The target was an ANTAR domain-containing protein from Cryobacterium, possibly a single domain of the full protein. The site was a helical surface where nonpolar side chains lay beside charged ones, and the binder was a nanobody.

Target sequence: MTIESRQQIRQSESWYNPQVHQATGVIIAQTHADPDEALRRLVGHAESTGCPVDAVAADVIARRITFT

Starting nanobody: QVQLVESGGGLVQPGGSLRLSCAASGFEFSLTSLAWFRQAPGKEREGVSWLDTSGRDATYVDSVKDRFTISRHNANNTVYLQMNMLKPEDTAIYYCAAEYSFRPLTPEEEYKYWGQGTQVTVSS

A model of the two together, with the target as the first chain:
């Protein structure tokens, strides 16, 4: 583990869930929903499956989950 | 279990200050836009202040502008309303509200999460 890796991790933790913003962009492209609806779909999926919202966001970015 | 719990209300003299807190649990607080609403006796509930997810885009109703400041601390899941230069017309029950939205000005009917309110009374 390098000093750059530690700084990168701390920078990620200080940001406002950038993966959530990326995931909402993917959902918008998939569904034509507006940004607020995309956010609510992401959180709704996390709640219904019992998964952390960050894990769902990663799955959406990787296209392991698709919304329609 | 979703909760928003307001605190910090009370009795204060005109010109005084109060800081309201609203502690959240049971939902993704950092992904919400936040608002404070108030309801005076015999009146309809009205919006007071709104804050986006980032904590940088704050909006105020004209009657409280330059006297009230909304802020959020995502690490403690808490939203605050600093109220300065209080007037008798500010007397009301104050409610915090939250909804998943990137917009700071979310219409009142869209807020899903609400507290039970805290009484603020401004009187000599």
């Amino acid at each position: 583990m390098t000093i750059e890796s530690r700084q990168q991790i701390r920078q990620s933790e200080s940001w406002y869930n950038p993966q959530v913003h990326q995931a909402t962009g993917v959902i918008i492209a998939q569904t034509h929903a507006d940004p607020d609806e995309a956010l609510r779909r992401l959180v709704g999926h996390a709640e219904s499956t019992g998964c952390p919202v960050d894990a769902v966001a990663a799955d959406v970015i990787a296209r392991r989950i698709t919304f329609t | 279990q979703v909760q928003l719990v307001e605190s910090g209300g009370g009795l204060v003299q005109p010109g005084g200050s109060l800081r309201l807190s609203c502690a959240a649990s049971g939902f993704e607080f950092s992904l919400t836009s936040l608002a404070w609403f108030r309801q005076a006796p015999g009146k309809e509930r009205e919006g007071v202040s709104w804050l986006d997810t980032s904590g940088r885009d704050a909006t105020y109703v004209d009657s409280v502008k330059d006297r009230f400041t909304i802020s959020r601390h995502n690490a403690n899941n808490t939203v605050y309303l600093q109220m300065n230069m209080l007037k008798p017309e500010d007397t009301a029950i104050y409610y915090c509200a939250a909804e998943y939205s990137f917009r700071p000005l979310t219409p009142e009917e869209e807020y899903k999460y609400w507290g039970q309110g805290t009484q603020v009374t401004v009187s000599s």

Residues are numbered sequentially along each chain, without an antibody numbering scheme. All structures and outcomes here were computed rather than measured, so real binding may differ.

At the start, the nanobody's CDR3 loop made most of the contacts, with Tyr100 and Phe102 on the nonpolar surface and polar neighbours facing the target's Asp36 and Arg40. Glu28 and Leu31 in CDR1 met the target's Val53, and Thr53 in CDR2 met its Tyr16. Each step altered the current lead, the best design so far, and was compared with it.

The first step was T106I in CDR3, and its predicted effect was positive. Threonine had made no lasting contact, whereas isoleucine grazed the target's Arg40. The binder's Ser30 also began to pack against and hydrogen-bond with the target's Tyr16, so the benefit may have been partly indirect. This design became the current lead.

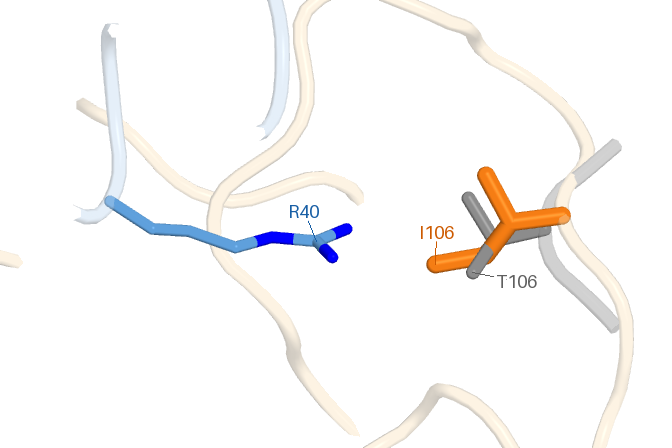
T106I beside the target's Arg40, with the old side chain in gray, the new one in orange and target residues in blue. Here and below, any dashes link polar atoms that lie close in one sampled model; the text counts only contacts that most of the models share.

With S101R and F102T, both in CDR3, computed binding went down sharply. Ser101 had hydrogen-bonded to the target's Asp36, while Phe102 had lain against its His21, Thr24, Pro35 and Leu39. The variant could not be placed reliably on the target. A small threonine is a poor substitute for a broad ring, but either swap could have been responsible, and neither was kept.

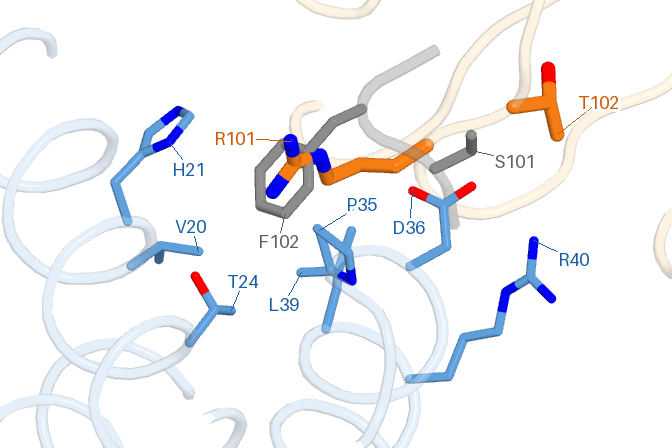
S101R and F102T laid onto the earlier pose, near the target's His21, Thr24, Pro35, Asp36 and Leu39.

Pairing E99A with P107R in CDR3 had a strongly negative predicted effect. The binder's Glu99 had packed against the target's Arg40 and formed a salt bridge with it, and alanine did neither. Position 107 stayed clear of the target. The binder also lost Tyr100's backbone hydrogen bond to Arg40 and Ser30's contacts with Tyr16, suggesting a wider loosening. The pair was dropped.

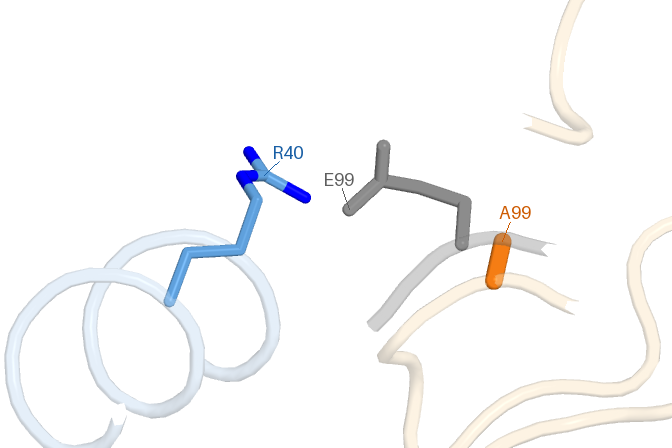
E99A next to the target's Arg40.

Computed binding went down with R103Y alone. This CDR3 arginine had formed a salt bridge with the target's Asp36, despite lying near the similarly charged Arg40. Tyrosine merely rested against Asp36, and the binder's Ser30 moved from the target's Tyr16 to Trp15. The charge pair was apparently worth more than relief from the repulsion, and arginine stayed.

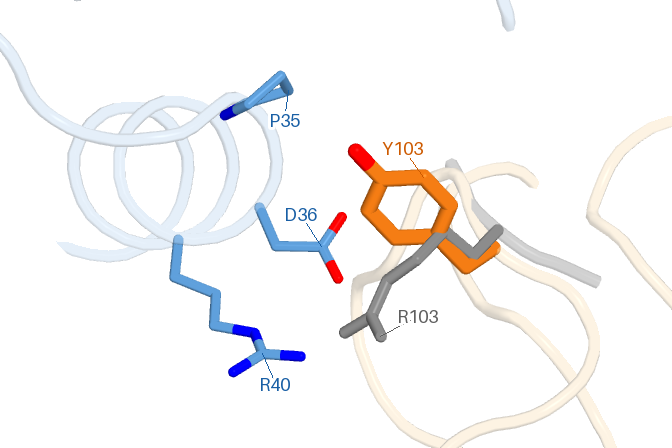
R103Y with the target's Pro35, Asp36 and Arg40.

At the same position, R103P sent computed binding far down, leaving no dependable pose. Proline cannot form the salt bridge to the target's Asp36, and it also restricts the backbone. That may have distorted the loop, which would explain why it fared worse than tyrosine. The current lead was unchanged.

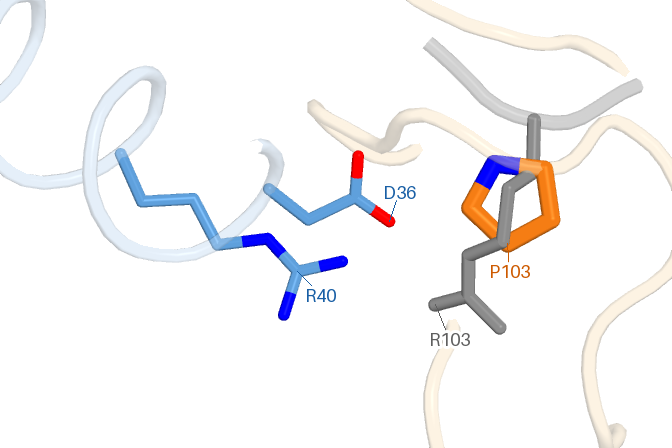
R103P laid onto the earlier pose, beside the target's Asp36 and Arg40.

Next came E28V in CDR1 with E99W in CDR3, and computed binding went up. Glu28 had packed on the target's Val53, while valine lightly touched Val43, Glu47 and Val53. Removing a negative charge near Glu47 may have helped. Trp99 gave up the salt bridge to the target's Arg40 but still packed against it, and an aromatic face is a good partner for arginine's flat, charged group. The binder's Ser30 lost its hydrogen bond to Tyr16. Both swaps entered the current lead, with their separate contributions unknown.

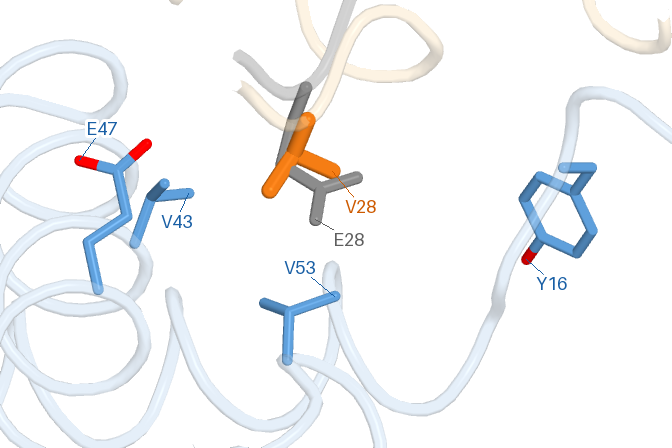
E28V among the target's Tyr16, Val43, Glu47 and Val53.

The predicted effect of F27Y in CDR1 with Y100F in CDR3 was negative. Phe27 had only brushed the target's Glu47, whereas tyrosine packed on Val53 and hydrogen-bonded to the backbone of Cys51 and Val53. Phe100 kept the packing on the target's Leu39 and Val43 and the backbone bond to Arg40, but lacked the hydrogen bond that Tyr100 made to Glu47 in the current lead. That loss may have outweighed the gains, and the pair was set aside.

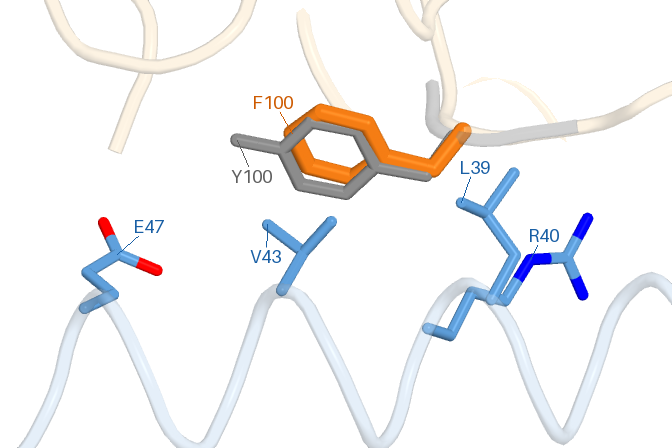
Y100F against the target's Leu39, Arg40, Val43 and Glu47.

Combining R56S in CDR2 with F102D in CDR3 lowered computed binding greatly. Position 56 had no stable contact before or after. Asp102 retained the backbone hydrogen bond to the target's Asp36 but none of the ring's packing, and the binder's Leu31 came away from Leu39. A negative charge facing a largely nonpolar patch, close to another aspartate, was the likely problem. Neither swap was retained.

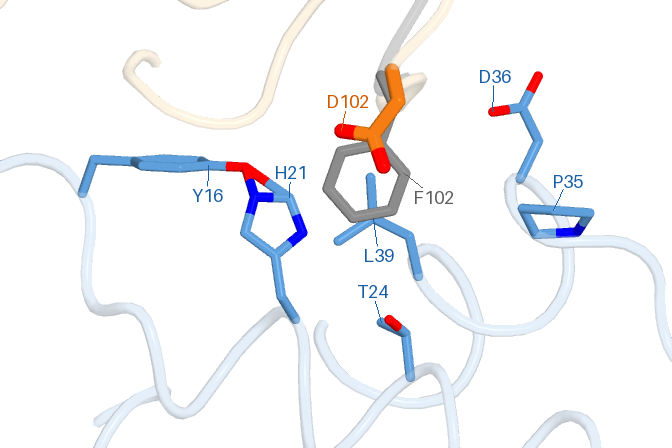
F102D facing the target's His21, Thr24, Pro35, Asp36 and Leu39.

For L31T in CDR1 with S54Y in CDR2, the predicted effect was strongly negative. Leu31 had packed on the target's Val20, Leu39 and Val53, and threonine exchanged Val20 for Val43. Tyr54 reached the target where serine had not, packing on Tyr16 and His21 and hydrogen-bonding to the latter. The binder's Val28 and Tyr100 gained packing too, but its Glu110 lost a salt bridge to Arg40. The added contacts evidently did not compensate, and the design was discarded.

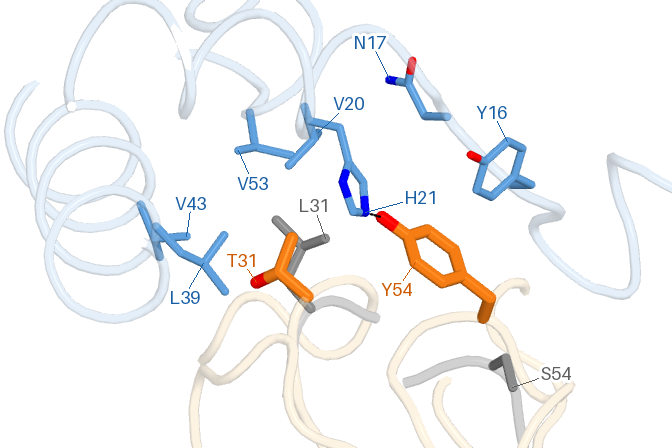
L31T and S54Y near the target's Tyr16, Val20, His21, Leu39, Val43 and Val53.

Computed binding also fell steeply with L31F and W99Q. Phe31 kept the target's Val20 and Leu39 and reached Trp15, but left Val53. Gln99 still lay against the target's Arg40, though without an aromatic face. These modest contact changes did not explain so large a fall, and the current lead stood.

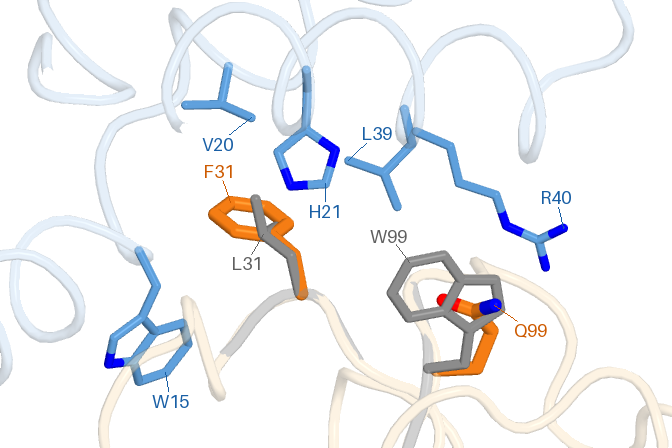
L31F and W99Q, with the old binder laid onto the new pose, near the target's Trp15, Val20, Leu39 and Arg40.

R103W and I106E together had a large negative predicted effect. Like tyrosine earlier, Trp103 packed on the target's Asp36 in place of a salt bridge. Glu106 lost isoleucine's light touch on Arg40, despite carrying the opposite charge to that target residue. The pose shifted and the binder's Glu110 lost its salt bridge, so both charge pairs were gone, a plausible cause. The swaps were not adopted.

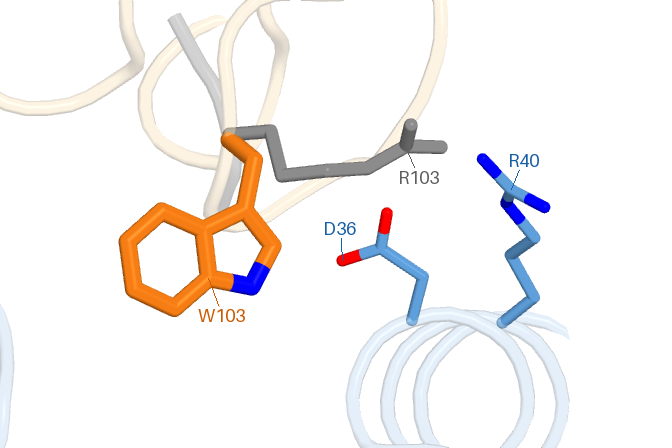
R103W beside the target's Asp36 and Arg40.

When F27L was joined with S101F, computed binding went down a long way. Leu27 skimmed the target's Glu47 much as phenylalanine had. Phe101 replaced a hydrogen bond to the target's Asp36 with a nonpolar ring, a poor neighbour for a carboxylate. The binder's Tyr100 gained packing on Arg40, but Glu110 lost its salt bridge and Leu31 left Leu39. Bulk at 101 may have displaced the loop, and the pair was dropped.

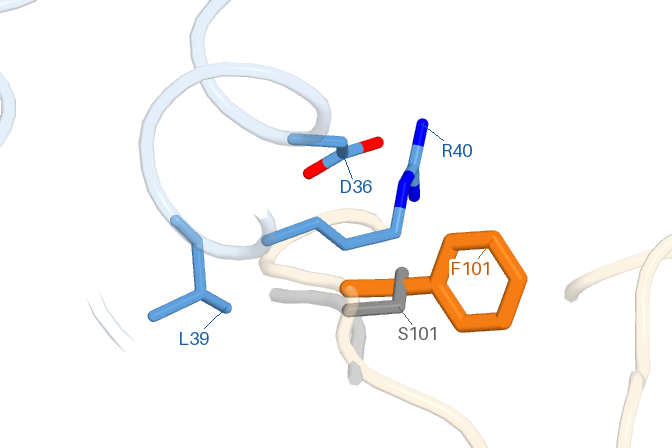
S101F with the target's Asp36, Leu39 and Arg40.

A step combining F27S and Y100F gave a negative predicted effect. Ser27 no longer reached the target, and Phe100 again lacked the hydrogen bond to the target's Glu47, although the backbone of the binder's Gln1 formed one. Two setbacks with Phe100 suggested that a ring here did better with its hydroxyl, but position 27 had changed both times. Tyr100 remained.

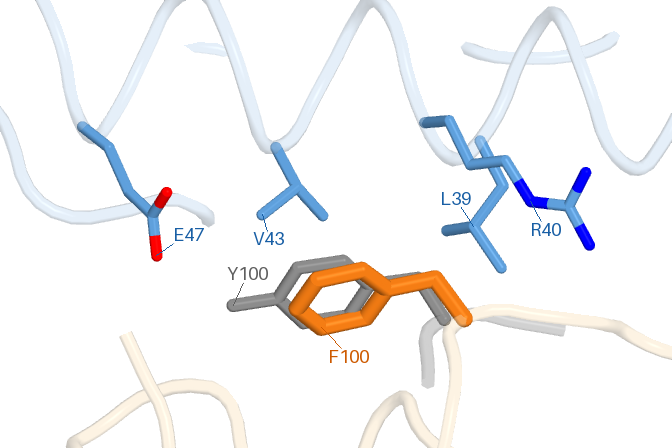
Y100F near the target's Leu39, Arg40, Val43 and Glu47.

S54W in CDR2 with E110Q in CDR3 brought computed binding down. Trp54 added packing on the target's His21. Neutral Gln110 escaped glutamate's repulsion from the target's Asp36, but traded the salt bridge with Arg40 for a faint contact. As at position 103, the attraction seemed to matter more than the nearby like charge. Neither swap went forward.

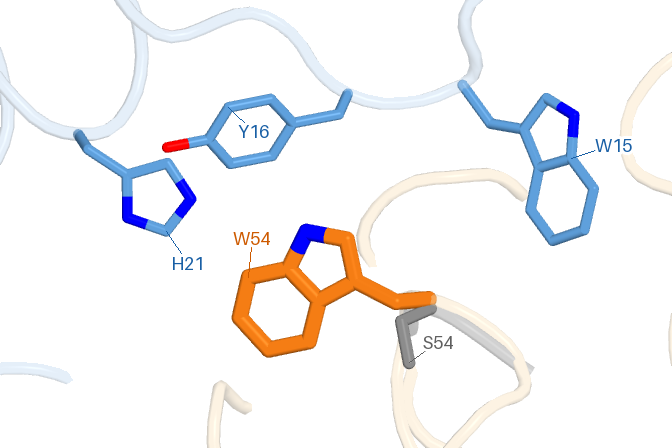
S54W near the target's Trp15, Tyr16 and His21.

The predicted effect of W99V with S101A was heavily negative. Valine scarcely reached the target's Arg40, against which tryptophan had packed, and alanine touched Asp36 without serine's hydrogen bond. Weakening the hold on both charged residues probably accounted for the result, and the current lead was retained.

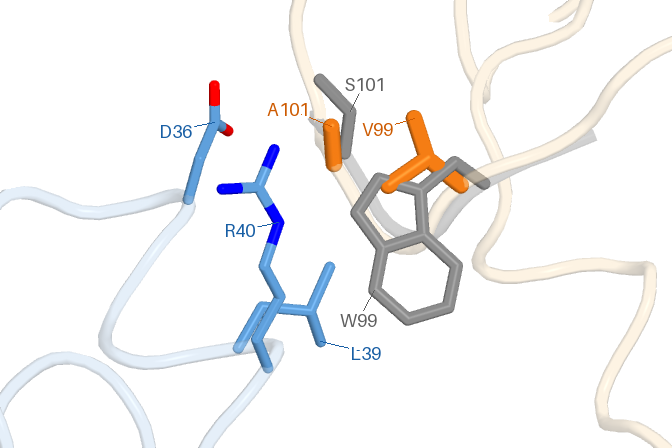
W99V and S101A by the target's Asp36, Leu39 and Arg40.

After F102L and I106N, computed binding went down. Leu102 kept the target's His21 and Leu39 and the backbone bond to Asp36, but missed Thr24 and Pro35. Asn106 made no lasting contact. The pose moved, separating the binder's Leu31 from Leu39 and its Glu110 from Arg40. Leucine seemed to fill only part of the ring's space, and the pair was left behind.

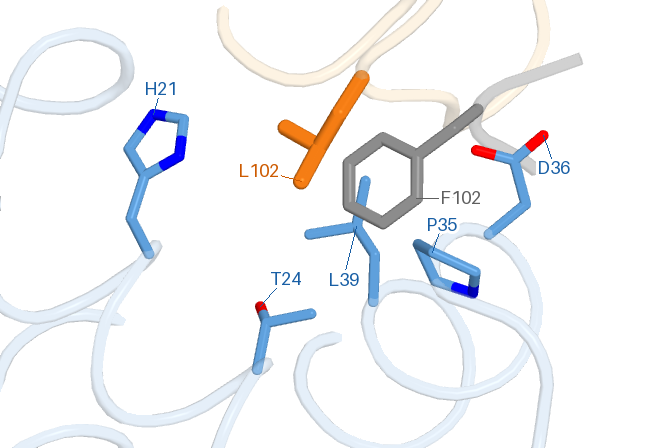
F102L against the target's His21, Thr24, Pro35, Asp36 and Leu39.

On its own, F102I had a negative predicted effect. Isoleucine kept the backbone bond to the target's Asp36 but packed only on Pro35, and the binder's Leu31 again left Leu39. This single swap suggested that the patch needed the breadth of a ring as well as nonpolar character. Phe102 stayed.

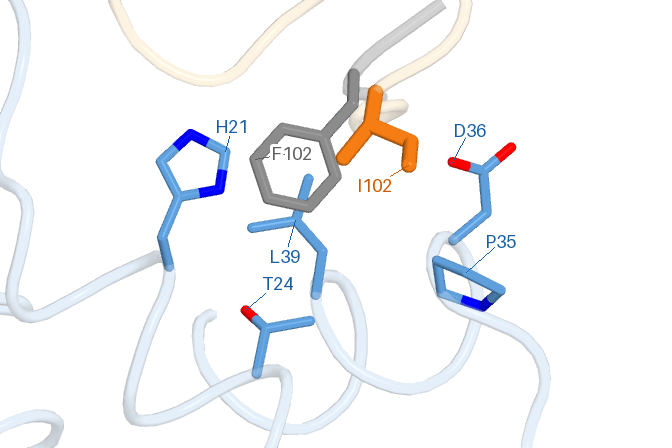
F102I facing the target's His21, Thr24, Pro35, Asp36 and Leu39.

With S54L and Y100A, computed binding was essentially unchanged. Leu54 just brushed the target's Trp15. Ala100 kept Leu39 and the backbone bond to Arg40 but lost Val43 and Glu47, and the binder's Leu31 left Leu39. Meanwhile its Val28 packed on Glu47 and Val53 and made a backbone hydrogen bond to Glu47, perhaps compensating. Tyr100 was therefore dispensable in this combination, but the current lead was not replaced.

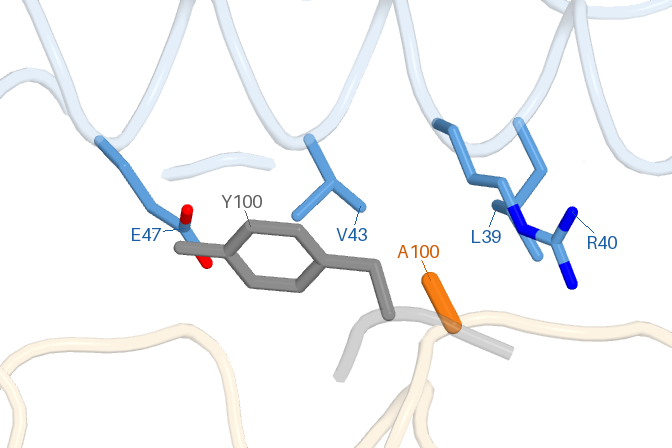
Y100A with the target's Leu39, Arg40, Val43 and Glu47.

V28N in CDR1 with L105I in CDR3 raised computed binding. Where valine had made only glancing contacts, Asn28 packed on the target's Val43 and Val53 and hydrogen-bonded to Glu47. An amide can donate to a carboxylate without bringing a repelling charge. Position 105 stayed off the target, and the binder's Leu31 lost Val20 and Leu39. Asn28 was the likelier contributor, though it was not tested alone, and both swaps were kept.

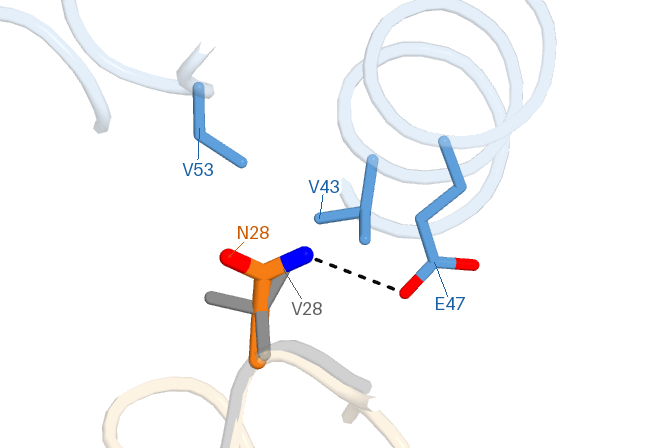
V28N among the target's Val43, Glu47 and Val53.

That design was the best overall. It carried E28N, E99W, L105I and T106I, with a confidently modelled interface and predicted binding far above that of the starting nanobody.

Final nanobody: QVQLVESGGGLVQPGGSLRLSCAASGFNFSLTSLAWFRQAPGKEREGVSWLDTSGRDATYVDSVKDRFTISRHNANNTVYLQMNMLKPEDTAIYYCAAWYSFRPIIPEEEYKYWGQGTQVTVSS

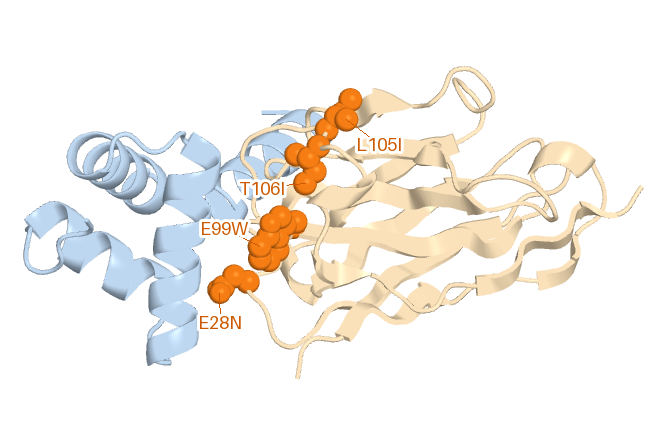
The whole final complex, with the target in pale blue, the binder in pale orange and side chains that differ from the start as orange spheres.

Against this target, the predictions favored an interface carried by CDR3. They preferred phenylalanine at binder position 102, covering the target's His21, Thr24, Pro35 and Leu39, with Ser101 and Arg103 as polar partners for Asp36. The target's Arg40 was best served by a broad aromatic at 99 and a glutamate at 110, with isoleucine nearby at 106. Around the target's Val43, Glu47 and Val53, the predictions favored a neutral hydrogen-bond donor at 28, leucine at 31 and, less strictly, tyrosine at 100, though this evidence came from paired swaps.

The changes to avoid were smaller or charged side chains at 102, proline or aromatics at 103, and those that cost the hydrogen bond at 101 or the salt bridge at 110. Extra contacts from bulky residues at 54 did not improve predicted binding in any combination tried.